Editing a nanobody against a carboxymuconolactone decarboxylase-like domain-containing protein

Target sequence: MESLKEISPDFARYLIEFPFGDIYARPGLDLRQREIATIAALTALGNARPQLEVHIAAGLNVGLSQQEIIEIVMQMAVYAGFPAAINGLNAAKTVFDRHPTS

Starting nanobody, numbered sequentially along the chain: QVQLVESGGGSVQAGGSLRLSCVASGDTGYILVMGWFRQAPGKEREGVAALLTLYGRTYYADSVKGRFTVSLDNAKNTVYLQMNSLKPEDTALYYCAAGKRVSTGLLQPEKYDYWGQGTQVTVSA

Every structure here, and every gain, loss or tie, is estimated by computation rather than measured.

Variant 1. Gly29→Asp, Tyr55→His, Gly56→Ala and Val102→Ser together come out behind the starting design in the prediction. In that design, CDR2's Tyr55 rests on target Phe20, Val54 and Ala58, and CDR3's Val102 on target Ile16 and Phe20. Polar replacements may suit these greasy surfaces poorly, but the variant has no reliable pose to confirm it. The starting design remains the template.

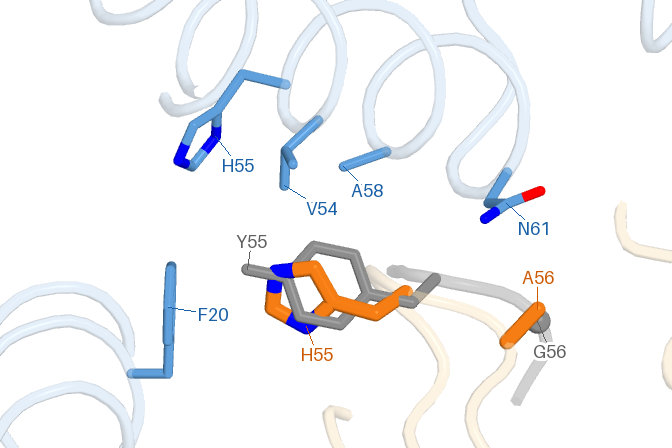
Tyr55→His and Gly56→Ala near target Phe20, Val54, His55, Ala58 and Asn61, with old side chains gray, new ones orange and target residues blue. These views use one predicted model apiece and draw its polar contacts as dashes; the text follows the consensus of the predictions, so the two can differ.

Variant 2. With Gly29→Phe alone, the design falls behind the template. Gly29, in CDR1, makes a backbone-to-backbone hydrogen bond with target Leu31. The variant cannot be placed confidently, perhaps because the loop relies on glycine's smallness or flexibility.

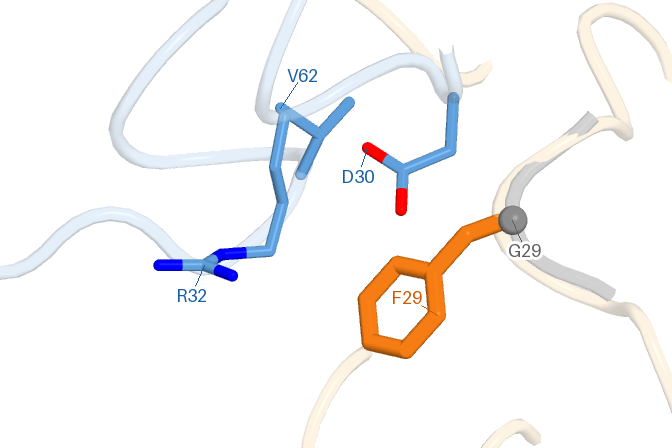
Gly29→Phe with target Asp30, Arg32 and Val62.

Variant 3. Gly29→Ser and Val102→Ile also finish behind. Both are modest enlargements of residues that hydrogen-bond to the target's backbone, at Leu31 and Phe20 respectively. With no dependable pose, their effects cannot be separated.

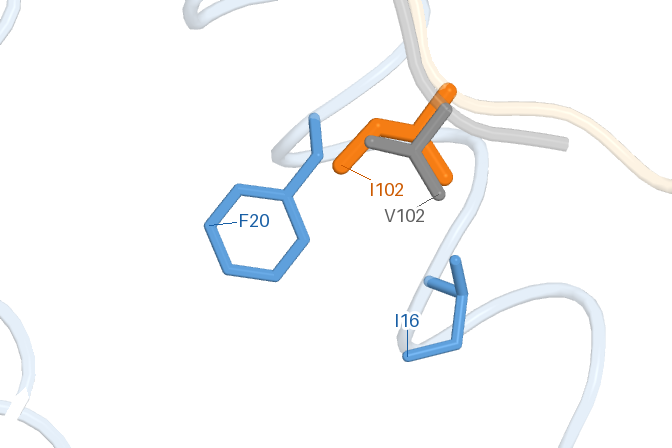
Val102→Ile beside target Ile16 and Phe20.

Variant 4. The prediction puts Gly29→Ser with Leu54→Ser behind the template. Leu54, in CDR2, nestles among the target's helical residues Phe20, Tyr24, Glu35 and Ala58, and its backbone hydrogen-bonds to target Asn61. Serine would probably leave that space underfilled, although the variant's pose is uncertain.

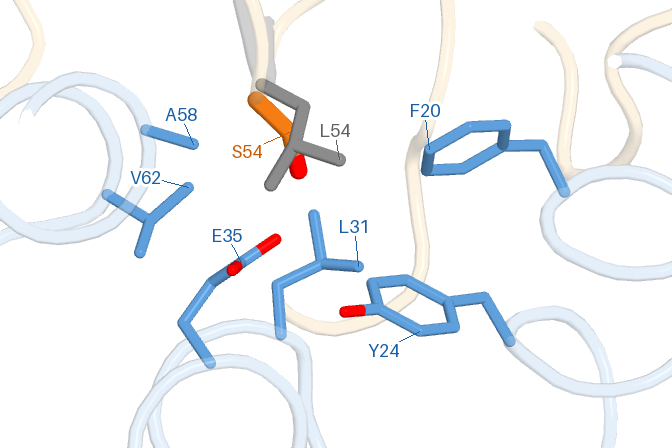
Leu54→Ser among target Phe20, Tyr24, Leu31, Glu35, Ala58 and Val62.

Variant 5. Tyr30→Leu, Ile31→Tyr, Leu54→Tyr and Tyr55→Leu come out behind as a group. In the template, CDR1's Tyr30 lies along the target loop at Pro27, Leu29 and Asp30, while its neighbor Ile31 only grazes target Leu31. Exchanging aromatic and aliphatic shapes in both CDR1 and CDR2 leaves no convincing pose, and no single edit can be blamed.

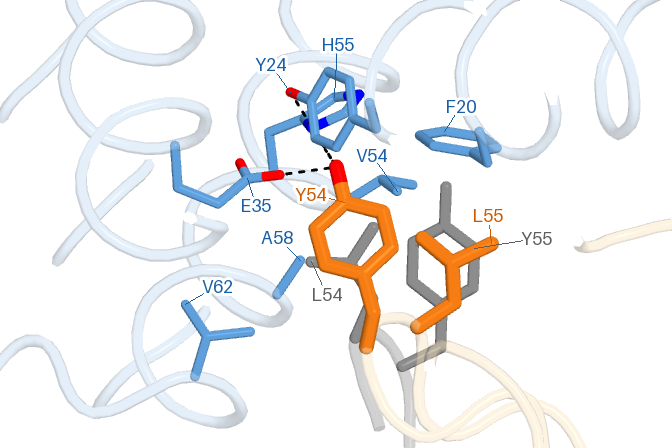
Leu54→Tyr and Tyr55→Leu with target Phe20, Tyr24, Glu35, Val54, His55, Ala58 and Val62.

Variant 6. Gly29→Trp trails the template in the prediction. The largest side chain replaces a residue that meets target Leu31 through backbone alone, and no trustworthy pose emerges. This again suggests a preference for glycine.

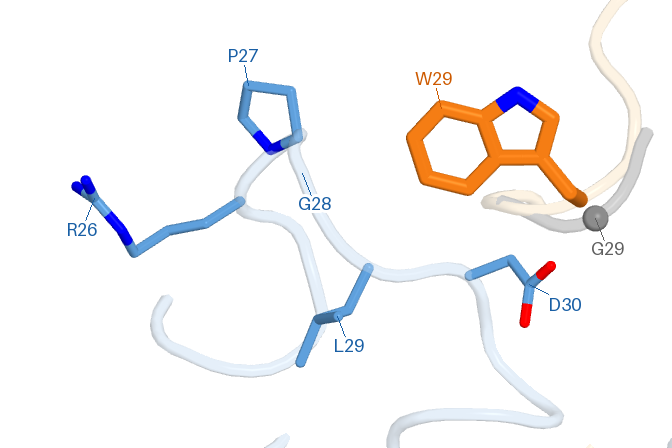
Gly29→Trp near target Arg26, Pro27, Gly28, Leu29 and Asp30.

Variant 7. Leu32→Gln comes out ahead in the prediction. This CDR1 leucine leans on target Phe20, Tyr24 and Leu31. Glutamine gives up Tyr24, keeps the other contacts and adds a hydrogen bond to the backbone of Phe20. Its amide probably helps by satisfying a polar group within an otherwise greasy patch. This variant becomes the template.

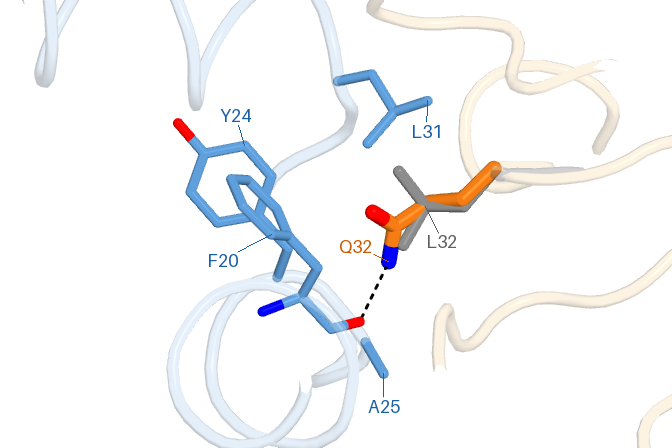
Leu32→Gln with target Phe20, Tyr24, Ala25 and Leu31.

Variant 8. Leu54→Phe with Arg101→Gln lands far behind the new template. There, Leu54 also reaches target Leu31 and Val62, while CDR3's Arg101 hydrogen-bonds to the backbone of target Gly21 and forms a salt bridge with Asp22. A rigid ring may crowd the leucine's pocket, and neutral glutamine cannot form a salt bridge. The pose is too uncertain to say which matters more.

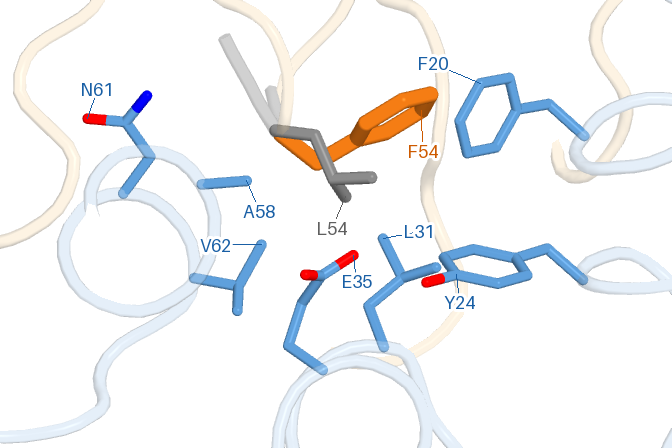
Leu54→Phe among target Phe20, Tyr24, Leu31, Glu35, Ala58, Asn61 and Val62.

Variant 9. Gly29→Phe, now alongside Gln32, comes out behind. This time the pose is readable: the backbone bond to target Leu31 survives, and the ring gains contact with target Asp30 and Arg32. The contacts do not explain the loss, though a cost to the loop's conformation is possible.

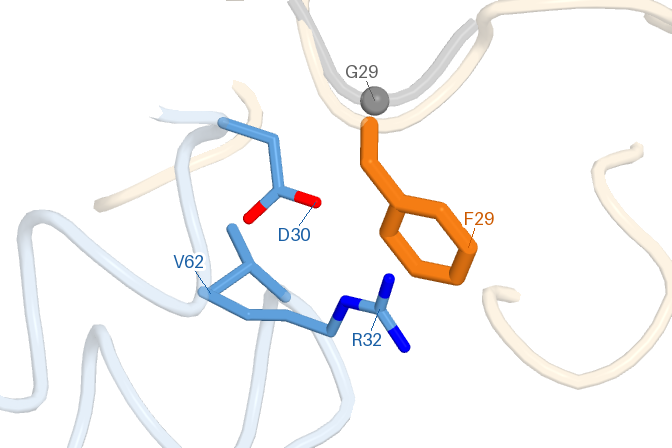
Gly29→Phe beside target Asp30, Arg32 and Val62.

Variant 10. On its own, Leu54→Tyr drops the design far behind. Leucine's snug position between target Phe20, Tyr24 and Ala58 gives way to no credible pose at all. As the only edit, it suggests that the pocket cannot accommodate a long, flat ring with a polar tip.

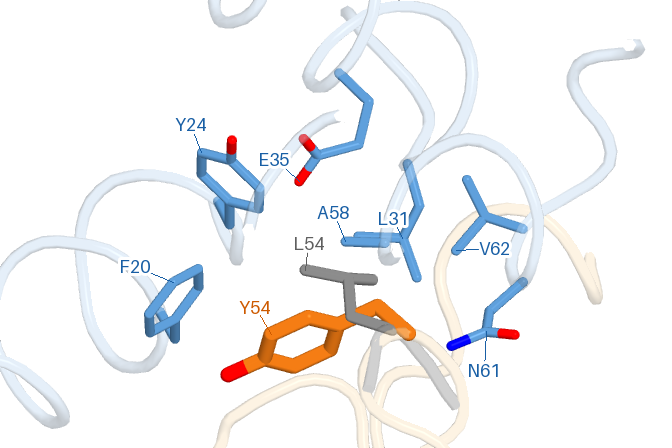
Leu54→Tyr among target Phe20, Tyr24, Leu31, Glu35, Ala58, Asn61 and Val62.

Variant 11. Tyr55→Phe and Ser103→Thr move the design ahead. Phe55 keeps the tyrosine's contacts with target Phe20, Val54 and Ala58 and adds target His55. In CDR3, Ser103 sits against target Glu17, whereas Thr103 only brushes Ile16. The binder's Tyr30 also loses touch with target Pro27. Shedding a hydroxyl on a nonpolar surface is a plausible benefit, but neither edit is tested alone. Both enter the template.

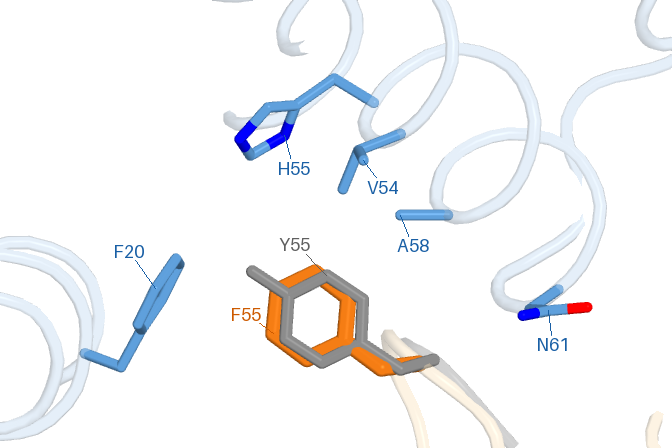
Tyr55→Phe with target Phe20, Val54, His55, Ala58 and Asn61.

Variant 12. Leu54→Ala and Arg101→His come out far behind in the prediction. Ala54 retains the backbone bond to target Asn61 but loses all of leucine's packing. His101 still touches target Gly21 and Ala25, without arginine's hydrogen bond to Gly21. Both losses could contribute, and the binder's Tyr30 regaining target Pro27 does not offset them.

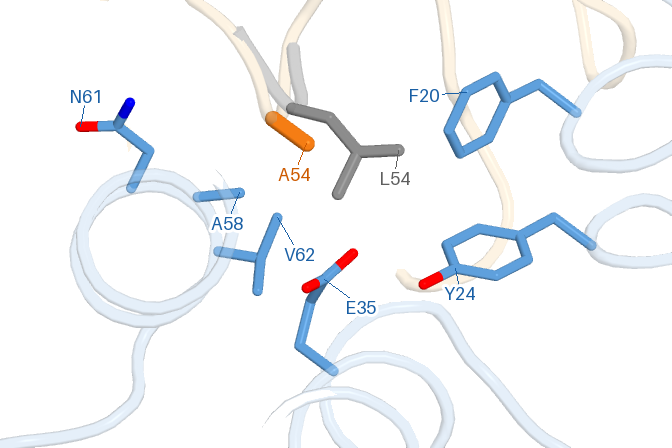
Leu54→Ala with target Phe20, Tyr24, Glu35, Ala58, Asn61 and Val62.

Variant 13. Pairing Leu54→Ile with Phe55→His leaves the design far behind. Isoleucine stays in the pocket, trading target Glu35 and Val62 for Leu31. The smaller, more polar histidine keeps only target Phe20, letting go of Val54, His55 and Ala58. That lost coverage is a likely cost, though isoleucine's different branching may matter too.

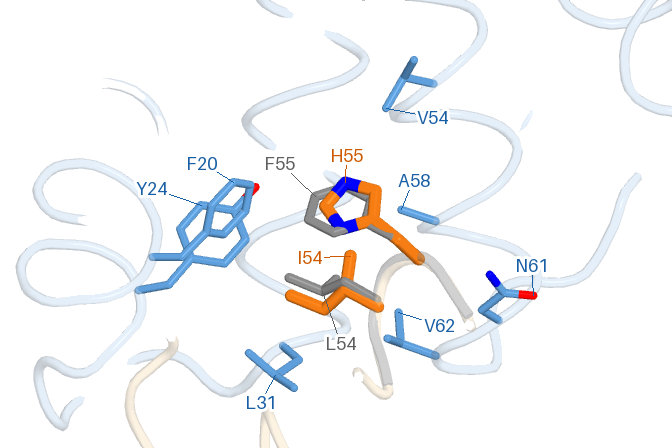
Leu54→Ile and Phe55→His with target Phe20, Tyr24, Leu31, Val54, Ala58, Asn61 and Val62.

Variant 14. Gly29→Ser, Tyr30→Pro, Ile31→Val and Leu54→Gln finish far behind the template. Proline restricts the CDR1 backbone and removes the ring that lies on target Leu29 and Asp30, while glutamine brings an amide into leucine's largely nonpolar pocket. Either could be disruptive, but there is no reliable pose to inspect.

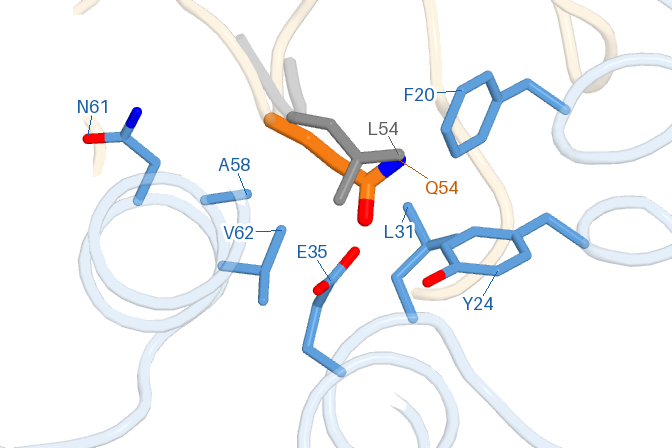
Leu54→Gln among target Phe20, Tyr24, Leu31, Glu35, Ala58, Asn61 and Val62.

Variant 15. The prediction puts Thr53→Val, Arg57→Thr, Val102→Leu and Thr104→Val ahead. In CDR3, Thr104 hardly reaches target Glu17, whereas Val104 rests on target Arg13 and hydrogen-bonds to Glu17 through its own backbone. Leu102 keeps the packing and backbone bond with target Phe20 but leaves Ile16. In CDR2, position 53 stays marginal, Thr57 gives up arginine's salt bridge to target Glu2, and Leu54 slips off target Val62. Closer CDR3 contact with the target helix may outweigh these losses, though the credit belongs to the set. All four edits join the template.

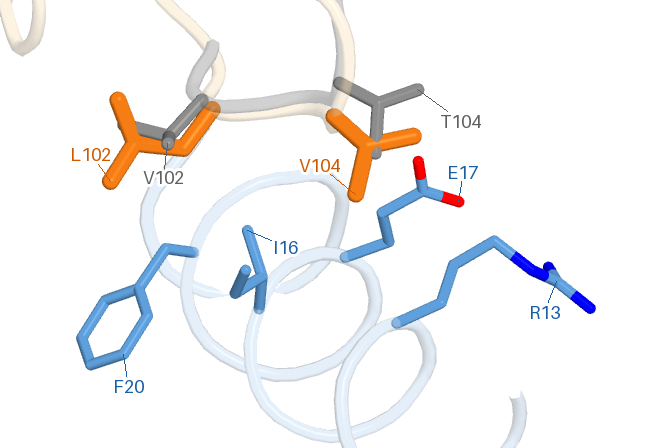
Val102→Leu and Thr104→Val along target Arg13, Ile16, Glu17 and Phe20.

Variant 16. Tyr30→Glu, Phe55→Ser, Tyr59→Ile and Val104→Trp fall far behind. Trp104 spreads across target Met1, Lys5, Ala12, Arg13, Ile16 and Glu17, but the backbone bond to Glu17 is gone. Glu30 loses the tyrosine's hold on target Leu29 and Asp30, and Ser55 abandons target Phe20, Val54 and Ala58. Position 59 makes no lasting contact either way. A broad new contact apparently cannot make up for the established ones lost.

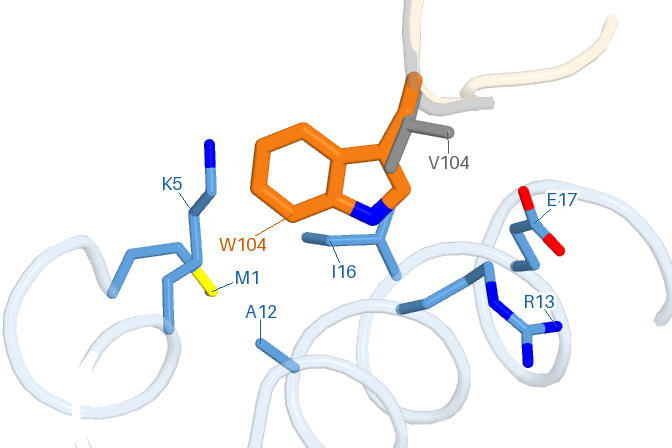
Val104→Trp with target Met1, Lys5, Ala12, Arg13, Ile16 and Glu17.

Variant 17. With Leu54→Trp, Phe55→Tyr, Arg101→Thr and Thr103→Ser, the design comes out far behind. Despite its size, Trp54 loses target Tyr24 and Glu35, and Tyr55 keeps only target Val54. Thr101 lacks arginine's hydrogen bond to target Gly21 and salt bridge to Asp22. Ser103 settles against target Glu17, but the backbone bonds from binder Leu102 and Val104 disappear. Such widespread losses suggest that the loops no longer seat properly.

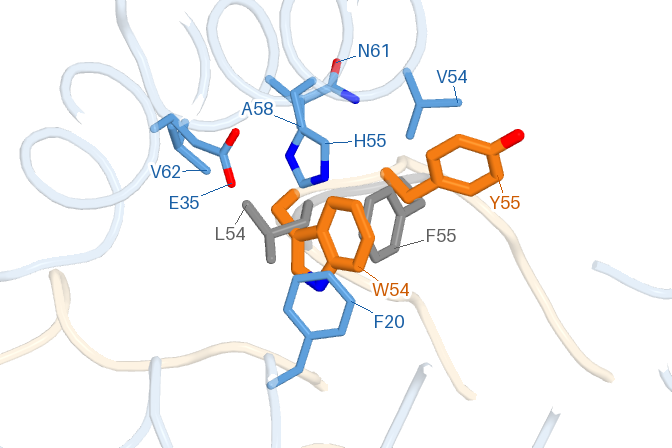
Leu54→Trp and Phe55→Tyr with target Phe20, Glu35, Val54, His55, Ala58, Asn61 and Val62.

Variant 18. Met34→Leu, Leu52→Ser, Thr103→Ser and Val104→Thr come out about level with the template. Binder positions 34 and 52 stay clear of the target. Ser103 lies against target Glu17, and Thr104, like valine, meets target Arg13 and hydrogen-bonds to Glu17. Binder Phe55 and Leu102 pick up contacts without a net benefit. This end of CDR3 seems to tolerate small residues, polar or not. The template is unchanged.

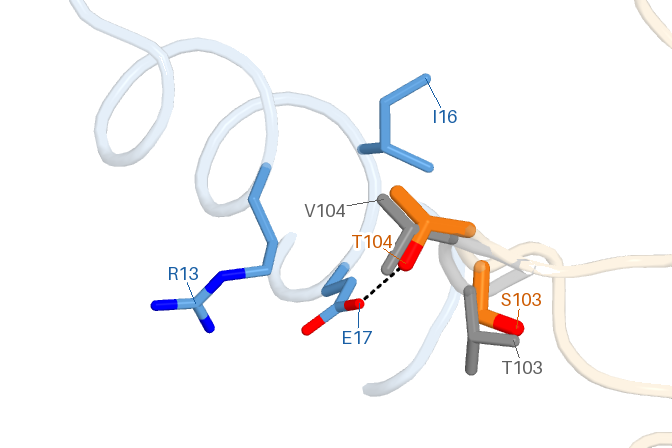
Val104→Thr and Thr103→Ser beside target Arg13, Ile16 and Glu17.

The best design overall is variant 15, which carries Leu32→Gln, Thr53→Val, Tyr55→Phe, Arg57→Thr, Val102→Leu, Ser103→Thr and Thr104→Val. It comes out far ahead of the start in the prediction, with a confidently modelled interface.

Final sequence: QVQLVESGGGSVQAGGSLRLSCVASGDTGYIQVMGWFRQAPGKEREGVAALLVLFGTTYYADSVKGRFTVSLDNAKNTVYLQMNSLKPEDTALYYCAAGKRLTVGLLQPEKYDYWGQGTQVTVSA

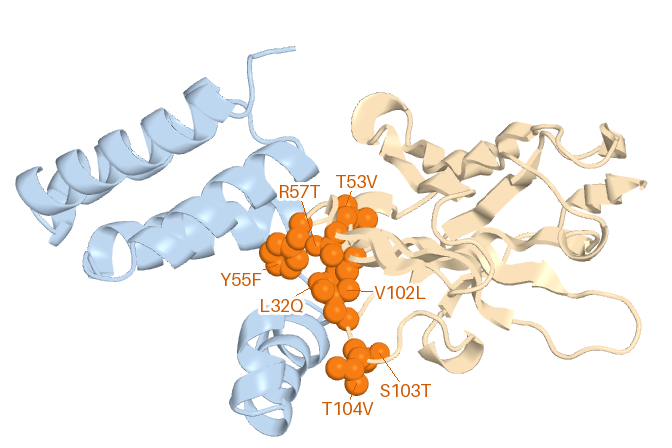
The whole final complex, with the target pale blue, the binder pale orange and side chains that differ from the start as orange spheres.

The predictions favor a binder that surrounds target Phe20 with well-fitted side chains. Binder position 54 prefers leucine in the pocket of target Phe20, Tyr24, Glu35 and Ala58; every variant replacing it falls behind, although only tyrosine is tested alone. Position 55 suits a nonpolar ring over target Val54 and Ala58, and position 102 an aliphatic residue against Phe20. Glutamine at 32, hydrogen-bonding to Phe20's backbone, is the one edit shown to help by itself.

Around this core, the predictions favor glycine at binder position 29, pairing with target Leu31's backbone, and tyrosine at 30 along the target loop. The best design also keeps Arg101 facing target Gly21 and Asp22, framework Asn74 bonded to the backbone of target Asn61, and a small branched residue at 104 by target Arg13 and Glu17. The salt bridge to target Glu2 appears dispensable. They argue against adding a side chain at 29, resizing Leu54, putting small polar residues at 55, and trading established hydrogen bonds for extra bulk.